The target is an ATPase with chaperone activity from Burkholderiales, possibly just one domain of it.

Target sequence: MYDHNQTLVPDSFLALYTRNSRPTLERRELEARYEACEDLALHVAELCRNRQQGVDDAPEALHHCYDGLIAPPLSTPRPEAVWVVRRVAELLEWPVPGWVDSAGE

Starting minibinder sequence: MNFKEEFKEIYEELKELNPEAKEIAEEIYEDAIEKLEEIEEKAKSPEEYEESAFRLLRNFQELQAFIIYNYN

Structure prediction before any mutation:
Amino acid sequence: MYDHNQTLVPDSFLALYTRNSRPTLERRELEARYEACEDLALHVAELCRNRQQGVDDAPEALHHCYDGLIAPPLSTPRPEAVWVVRRVAELLEWPVPGWVDSAGE
Amino acid sequence: MNFKEEFKEIYEELKELNPEAKEIAEEIYEDAIEKLEEIEEKAKSPEEYEESAFRLLRNFQELQAFIIYNYN
């Protein structure tokens, strides 16, 4: 019997759960968190497109996204929320706003 | 568990938030059903189906919470 459950987790997401070169999260759980975050990013990006938001809206739109991710009940851990925001910007081909780096600290 | 019914319930709740949310609710419902059908096609056992479908449901419940925040 073989296991073909291969989820390609980008290095940027893997880094969120790596400490001293060791994973801090079990692989199945890591993959589940990555899939959830990528799915959130895809849908948020589509929301922005449906609202006809462009690059000039990026700082406010992405900050609103971040606020929604960290707010209860979702309460996304801040490193994941920052990752999602960066992923949304990437999907929309927007520059990452400067505040994003500060939010991750 | 009847996963199609769970996704329909998410859809029904989201579509009533406001007119913009209805269109988004339709998109996420279609996406959820498409992904569930893919899971049904690829799952090698009832246990694998349940695990994958439950994970999909979890992901869409997170999305539901985010959308409610965005449209409330």
């Amino acid at each position: 019997m073989y296991d073909h459950n291969q989820t390609l987790v980008p290095d940027s997401f893997l880094a969120l759960y790596t400490r001293n070169s060791r994973p801090t999260l079990e692989r199945r759980e890591l993959e589940a968190r990555y899939e959830a975050c990528e799915d959130l990013a895809l849908h948020v990006a589509e929301l922005c497109r449906n609202r006809q938001q462009g690059v000039d809206d990026a700082p406010e739109a992405l900050h609103h996204c971040y606020d929604g991710l960290i707010a209860p009940p979702l309460s996304t851990p801040r490193p994941e929320a920052v990752w999602v925001v960066r992923r949304v910007a990437e999907l929309l081909e927007w520059p990452v706003p400067g505040w994003v780096d500060s939010a991750g600290e | 568990m009847n996963f199609k019914e769970e996704f329909k319930e998410i859809y029904e709740e989201l579509k009533e938030l406001n007119p913009e949310a209805k269109e988004i609710a339709e998109e996420i419902y279609e996406d959820a059903i498409e992904k569930l059908e893919e899971i049904e096609e690829k799952a090698k056992s009832p246990e694998e189906y349940e695990e994958s479908a439950f994970r999909l449901l979890r992901n869409f419940q997170e999305l539901q919470a985010f959308i409610i925040y965005n449209y409330n």

Every structure and verdict here reflects a computer's prediction of the interface, not a laboratory measurement.

Are aspartate in place of the binder's Glu62, glycine in place of Ala65 and glutamine in place of Tyr71 expected to impair binding? All sit on helix 3. Glu62 forms a salt bridge with target Arg33 and touches Leu74, Ala65 grazes target Pro73, and Tyr71 lies against target Leu47 and Arg51.

Prediction: Yes, binding is impaired, and the mutant has no reliable placement. Shorter reach, a floppier helix or the lost ring could each contribute. The starting design remains the running best.

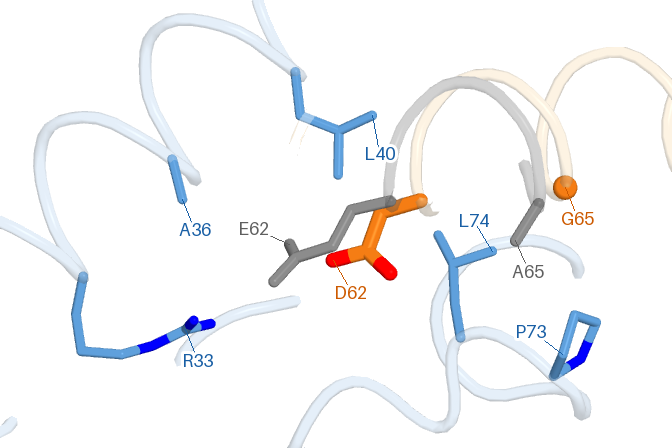
Aspartate 62 and glycine 65 near target Arg33, Pro73 and Leu74, with old side chains gray, new ones orange and target residues blue. The close-ups each come from a single predicted structure, whose polar contacts are dashed; the discussion ignores those that don't recur across predictions.

What's the likely effect of histidine in place of the binder's Lys35? This helix 2 lysine forms a salt bridge with target Asp39.

Prediction: Likely a loss in binding, with no trustworthy pose. Histidine is shorter and mostly uncharged, so it probably cannot sustain the pairing.

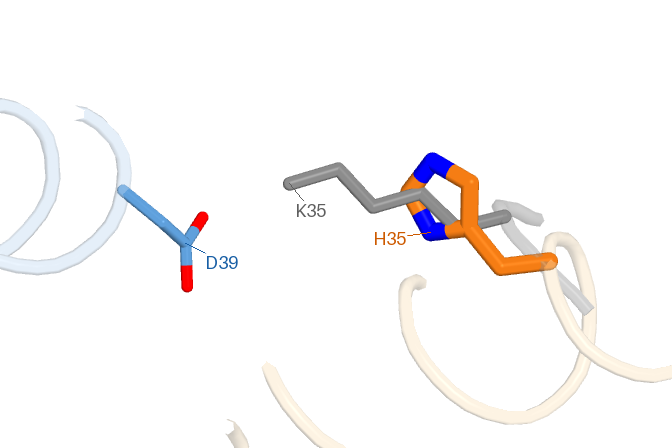
Histidine in place of Lys35, beside target Asp39.

True or false: methionine in place of the binder's Phe66, alanine in place of Tyr69 and histidine in place of Tyr71 should strengthen predicted binding? Phe66 nestles among target Val44, Cys65, Gly68 and Leu69. Tyr69 covers target His64, Asp67, Gly68 and Ala71, while Tyr71 meets target Leu47 and Arg51.

Prediction: False; binding gets weaker, and the docking is uncertain. Losing so much aromatic surface plausibly hurts, though no single mutation can be blamed.

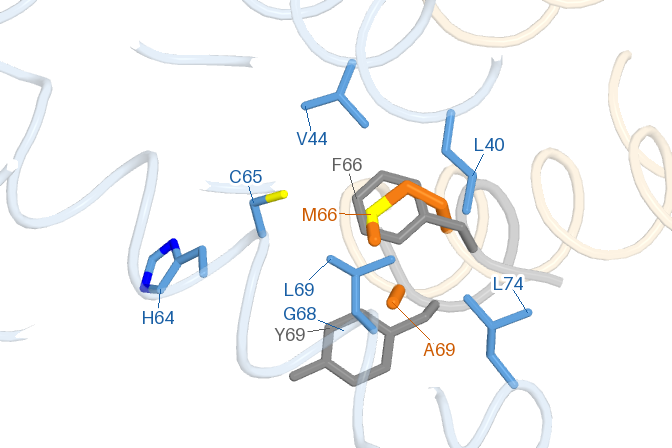
Methionine 66 and alanine 69 near target Val44, His64, Cys65, Gly68 and Leu69.

Is the mutant with proline in place of the binder's Glu62 expected to retain less affinity than the running best? The glutamate reaches target Arg33 and Leu74.

Prediction: Yes, it retains less, and no dependable complex emerges. Besides removing the charge, proline lacks a backbone hydrogen-bond donor and probably distorts helix 3.

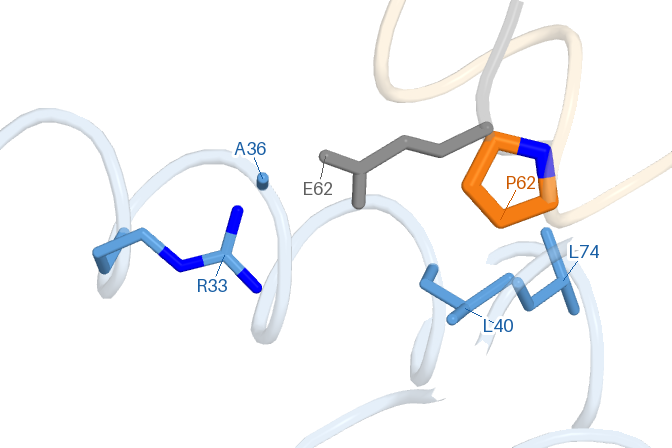
Proline in place of Glu62, near target Arg33, Ala36, Leu40 and Leu74.

Is serine in place of the binder's Glu20 expected to impair binding? From helix 2, Glu20 leans on target Arg51 and pairs with its charge.

Prediction: Yes, binding suffers, and the pose is doubtful. Short, neutral serine cannot make that salt bridge, on which the starting design may depend.

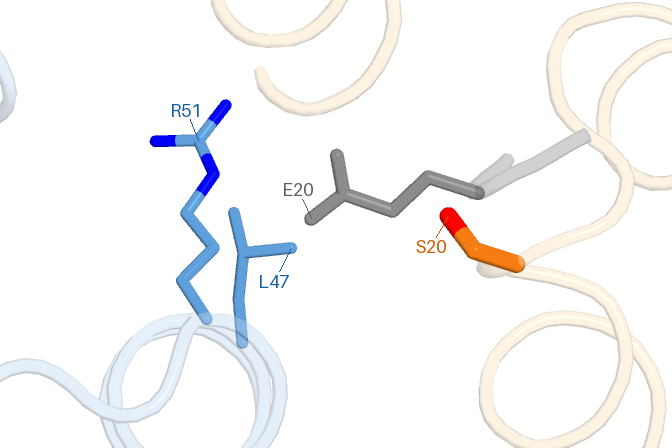
Serine in place of Glu20, near target Leu47 and Arg51.

What's the likely effect of phenylalanine in place of the binder's Asn70? Near the end of helix 3, the asparagine hydrogen-bonds to target His64.

Prediction: Likely a large gain in binding, making this the running best. Phe70 rests against target Leu47 and Arg51, with a backbone hydrogen bond to Arg51. The binder's Phe66 adds target Leu47 and Leu74, and Tyr69 bonds to the target's His64 backbone while leaving Asp67 and Ala71. Burying nonpolar surface apparently outweighs the losses, which include the binder's Glu20 salt bridge.

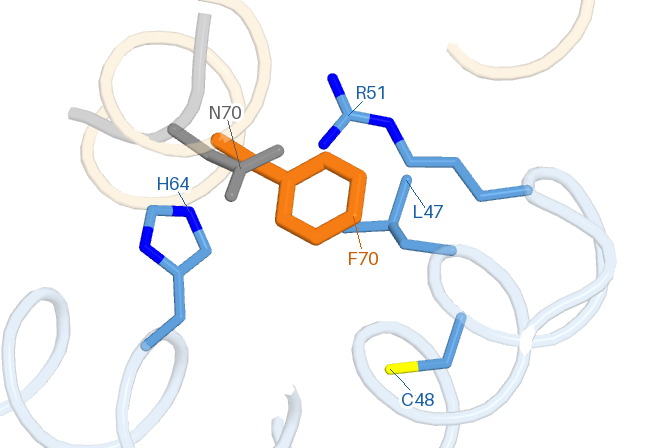
Phenylalanine in place of Asn70, among target Leu47, Cys48, Arg51 and His64.

True or false: serine in place of the binder's Leu63 should strengthen predicted binding? In the running best, this helix 3 leucine touches target His43.

Prediction: False; binding gets much weaker, with no credible docking. A small polar side chain probably leaves a gap in the middle of the interface.

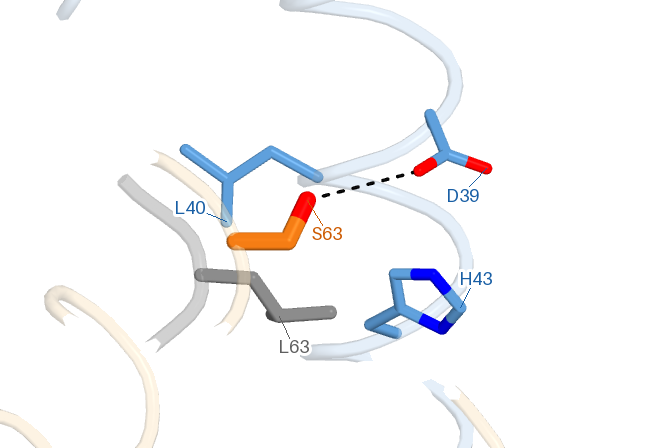
Serine in place of Leu63, facing target Asp39, Leu40 and His43.

Is the mutant with histidine in place of the binder's Tyr69 expected to retain less affinity than the running best? The tyrosine lies over target His64 and Gly68, hydrogen-bonding to both the side chain and backbone of His64.

Prediction: Yes, it retains less. His69 bonds to the backbones of target His64 and Gly68 and touches Asp67 too. However, the binder loses Glu62's salt bridge and Phe70's backbone bond. The smaller, more polar ring may cover this patch less well.

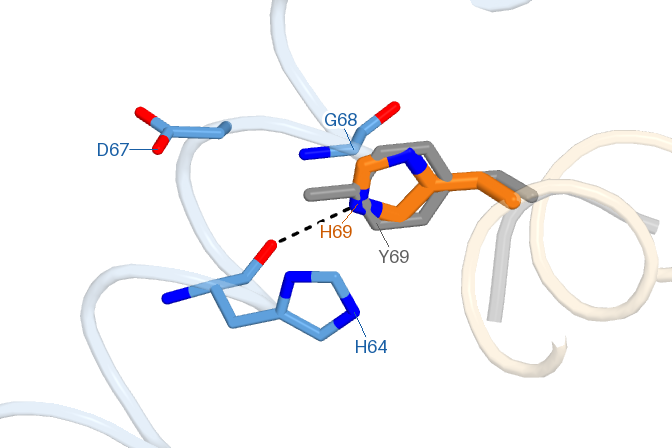
Histidine in place of Tyr69, beside target His64, Asp67 and Gly68.

Is isoleucine in place of the binder's Leu63 expected to impair binding? The leucine's contact is with target His43.

Prediction: No, it improves binding and is carried forward. Ile63 meets target Asp39 and Leu40 as well as His43, and the binder's Ile67 now reaches target Leu47. Binder Asp31 no longer crowds the like charge of target Asp39, though Glu62 loses its salt bridge. Branching nearer the backbone seems to fit this spot better.

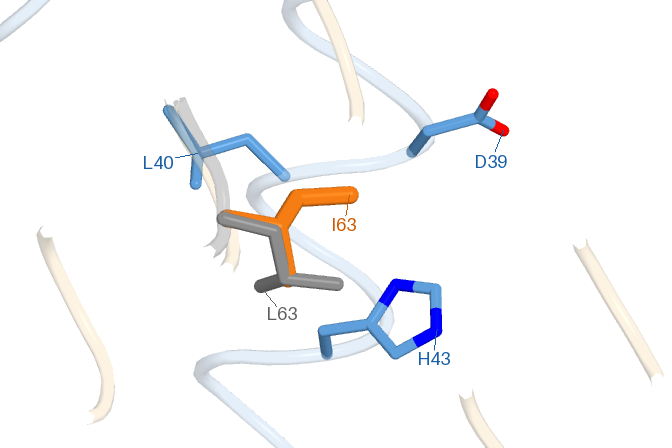
Isoleucine in place of Leu63, facing target Asp39, Leu40 and His43.

What's the likely effect of proline in place of the binder's Asp31? This helix 2 residue only brushes target His43.

Prediction: Likely a loss in binding. Pro31 makes no lasting contact, binder Lys35 loses its salt bridge to target Asp39, and Ile63 slips off target Asp39 and Leu40. Proline probably bends helix 2, disturbing its neighbours.

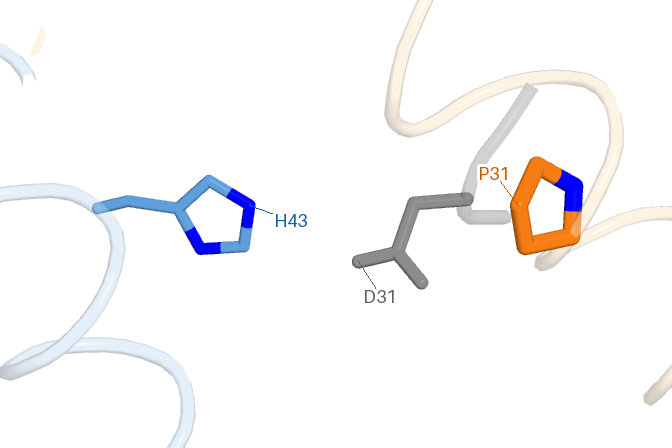
Proline in place of Asp31, near target His43.

True or false: serine in place of the binder's Asp31, glutamine in place of Glu51 and tyrosine in place of Ile63 should strengthen predicted binding? Asp31 skims target His43, Glu51 on helix 3 pairs with target Arg28, and Ile63 sits against target Asp39, Leu40 and His43.

Prediction: False; binding gets far weaker, and the placement is unreliable. Tyrosine may be too bulky here, but the lost salt bridge or the serine could also matter.

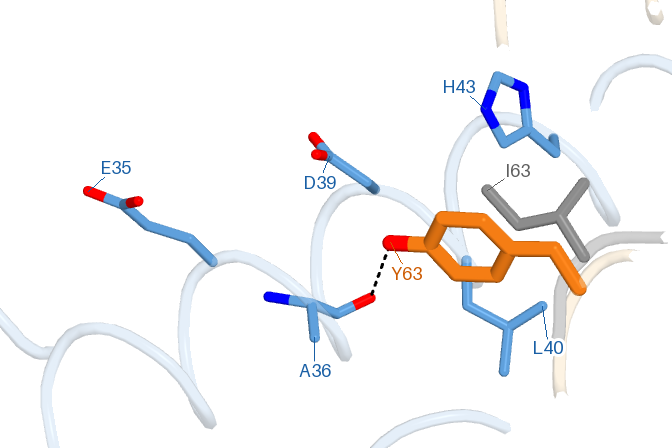
Tyrosine in place of Ile63, near target Glu35, Ala36, Asp39, Leu40 and His43.

Is the mutant with phenylalanine in place of the binder's Asn59 expected to retain less affinity than the running best? The asparagine, on helix 3, abuts target Ala36.

Prediction: Yes, it retains far less. Phe59 spreads over target Ala36, Asp39 and Leu40, while the binder's Ile63 loses target Asp39, Leu40 and His43. The ring seems to displace a better-fitting neighbour, and new contacts elsewhere fail to compensate.

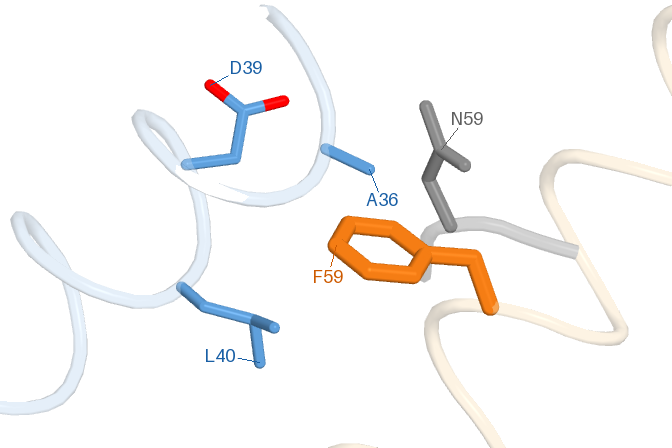
Phenylalanine in place of Asn59, against target Ala36, Asp39 and Leu40.

Are alanine in place of the binder's Glu62, glutamine in place of Phe66 and glycine in place of Phe70 expected to impair binding? Glu62 now just grazes target Leu40 and Leu74. Phe66 contacts target Val44, Leu47, Cys65, Gly68, Leu69 and Leu74, and Phe70 holds target Leu47 and Arg51.

Prediction: Yes, binding is severely impaired, with no convincing pose. Stripping both rings from a largely nonpolar surface is the probable cause, though the mutations are not separated.

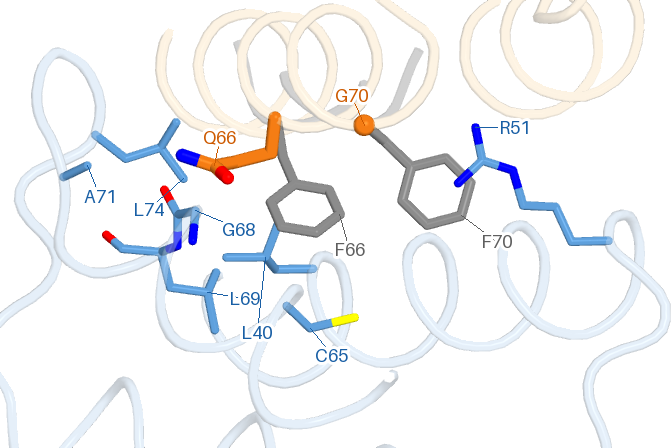
Glutamine 66 and glycine 70, overlaid on the earlier design's pose near target Leu40, Arg51, Cys65, Gly68, Leu69 and Leu74.

What's the likely effect of valine in place of the binder's Ile67, tryptophan in place of Tyr69 and methionine in place of Phe70? Ile67 touches target Leu47. Tyr69 covers target His64 and Gly68 and bonds to the His64 backbone, while Phe70 meets target Leu47 and Arg51, bonding to Arg51 through the backbone.

Prediction: Likely a gain in binding, and all three mutations enter the running best. Val67 has no stable contact, Trp69 spans target His64, Asp67, Gly68 and Ala71, and Met70 lies between target Leu47 and His64. Helix 2 gains contacts with target Glu46 and Asn50, while binder Phe66 gives up target Leu47 and Leu74. The broader ring and flexible methionine may fit well together, but the credit cannot be divided.

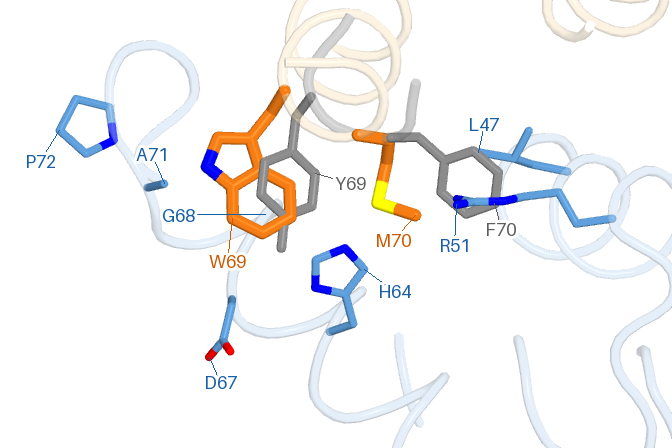
Tryptophan 69 and methionine 70 among target Leu47, Arg51, His64, Asp67, Gly68 and Ala71.

True or false: lysine in place of the binder's Glu23, arginine in place of Leu56 and threonine in place of Glu62 should strengthen predicted binding? Glu23 on helix 2 touches target Asn50, and Leu56 on helix 3 has no regular partner. Glu62 again pairs with target Arg33 and touches Leu74.

Prediction: False; binding is essentially unchanged, so the running best stands. Lys23 keeps target Asn50, and Thr62 keeps target Leu74 but not Arg33. Arg56 forms salt bridges with target Glu35 and Asp39, while binder Lys35 loses its own. These exchanges may roughly cancel.

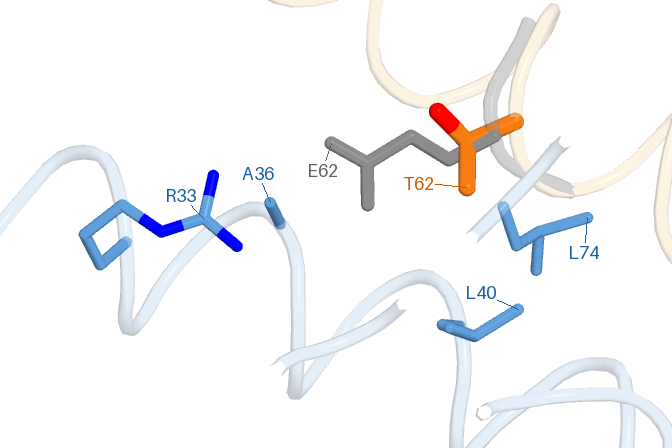
Threonine in place of Glu62, near target Arg33, Ala36, Leu40 and Leu74.

Is the mutant with aspartate in place of the binder's Ile39, tyrosine in place of Phe60 and leucine in place of Glu62 expected to retain less affinity than the running best? Ile39 on helix 2 has no consistent target contact, Phe60 on helix 3 meets target His43, and Glu62 reaches target Arg33 and Leu74.

Prediction: Yes, it retains much less. The binder's new Asp39 stays clear of the target, Tyr60 adds a hydrogen bond to target His43, and Leu62 keeps only target Leu74. Binder Asp31 loses its bond to target His43, and Arg55 its salt bridge to target Glu35. These contacts do not clearly explain so large a drop; the new aspartate might unsettle the binder's fold.

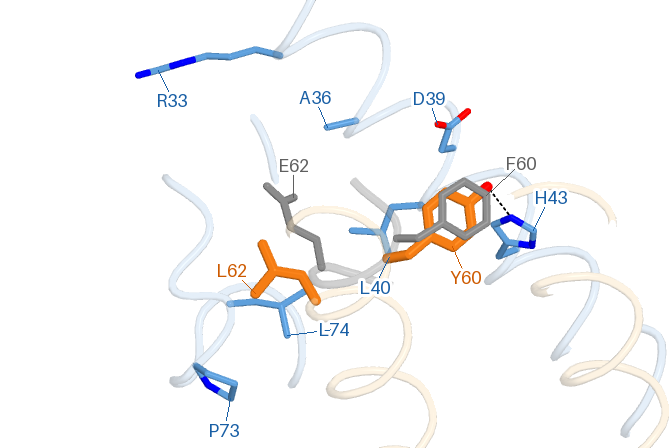
Leucine 62 and tyrosine 60 near target Arg33, Asp39, Leu40, His43 and Leu74.

The best design overall carries Ile63, Val67, Trp69 and Met70. Its modelled interface is confident, and it is predicted to bind far better than the starting design.

Final sequence: MNFKEEFKEIYEELKELNPEAKEIAEEIYEDAIEKLEEIEEKAKSPEEYEESAFRLLRNFQEIQAFVIWMYN

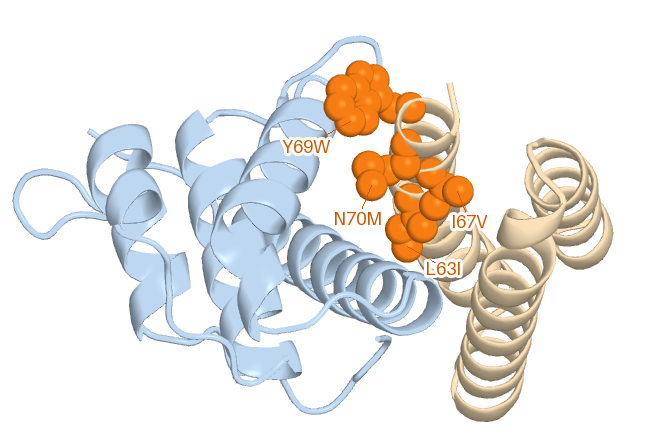
The final complex, with the target pale blue, the binder pale orange and side chains that differ from the start as orange spheres.

The predictions favor a nonpolar face on binder helix 3. Position 63 does best with isoleucine against target Leu40 and His43, and position 70 with phenylalanine or methionine against target Leu47. Position 69 suits a large aromatic over target His64 and Gly68. Phe66 appears to anchor the patch around target Val44 and Leu69, although it is only ever replaced alongside other residues.

Around this core, the predictions favor a positive side chain near target Asp39, such as the binder's Lys35, while Glu62's salt bridge appears dispensable. They disfavor proline in either contacting helix, serine at 63, histidine at 69 and a bulky ring at 59, where added contacts come at a neighbour's expense.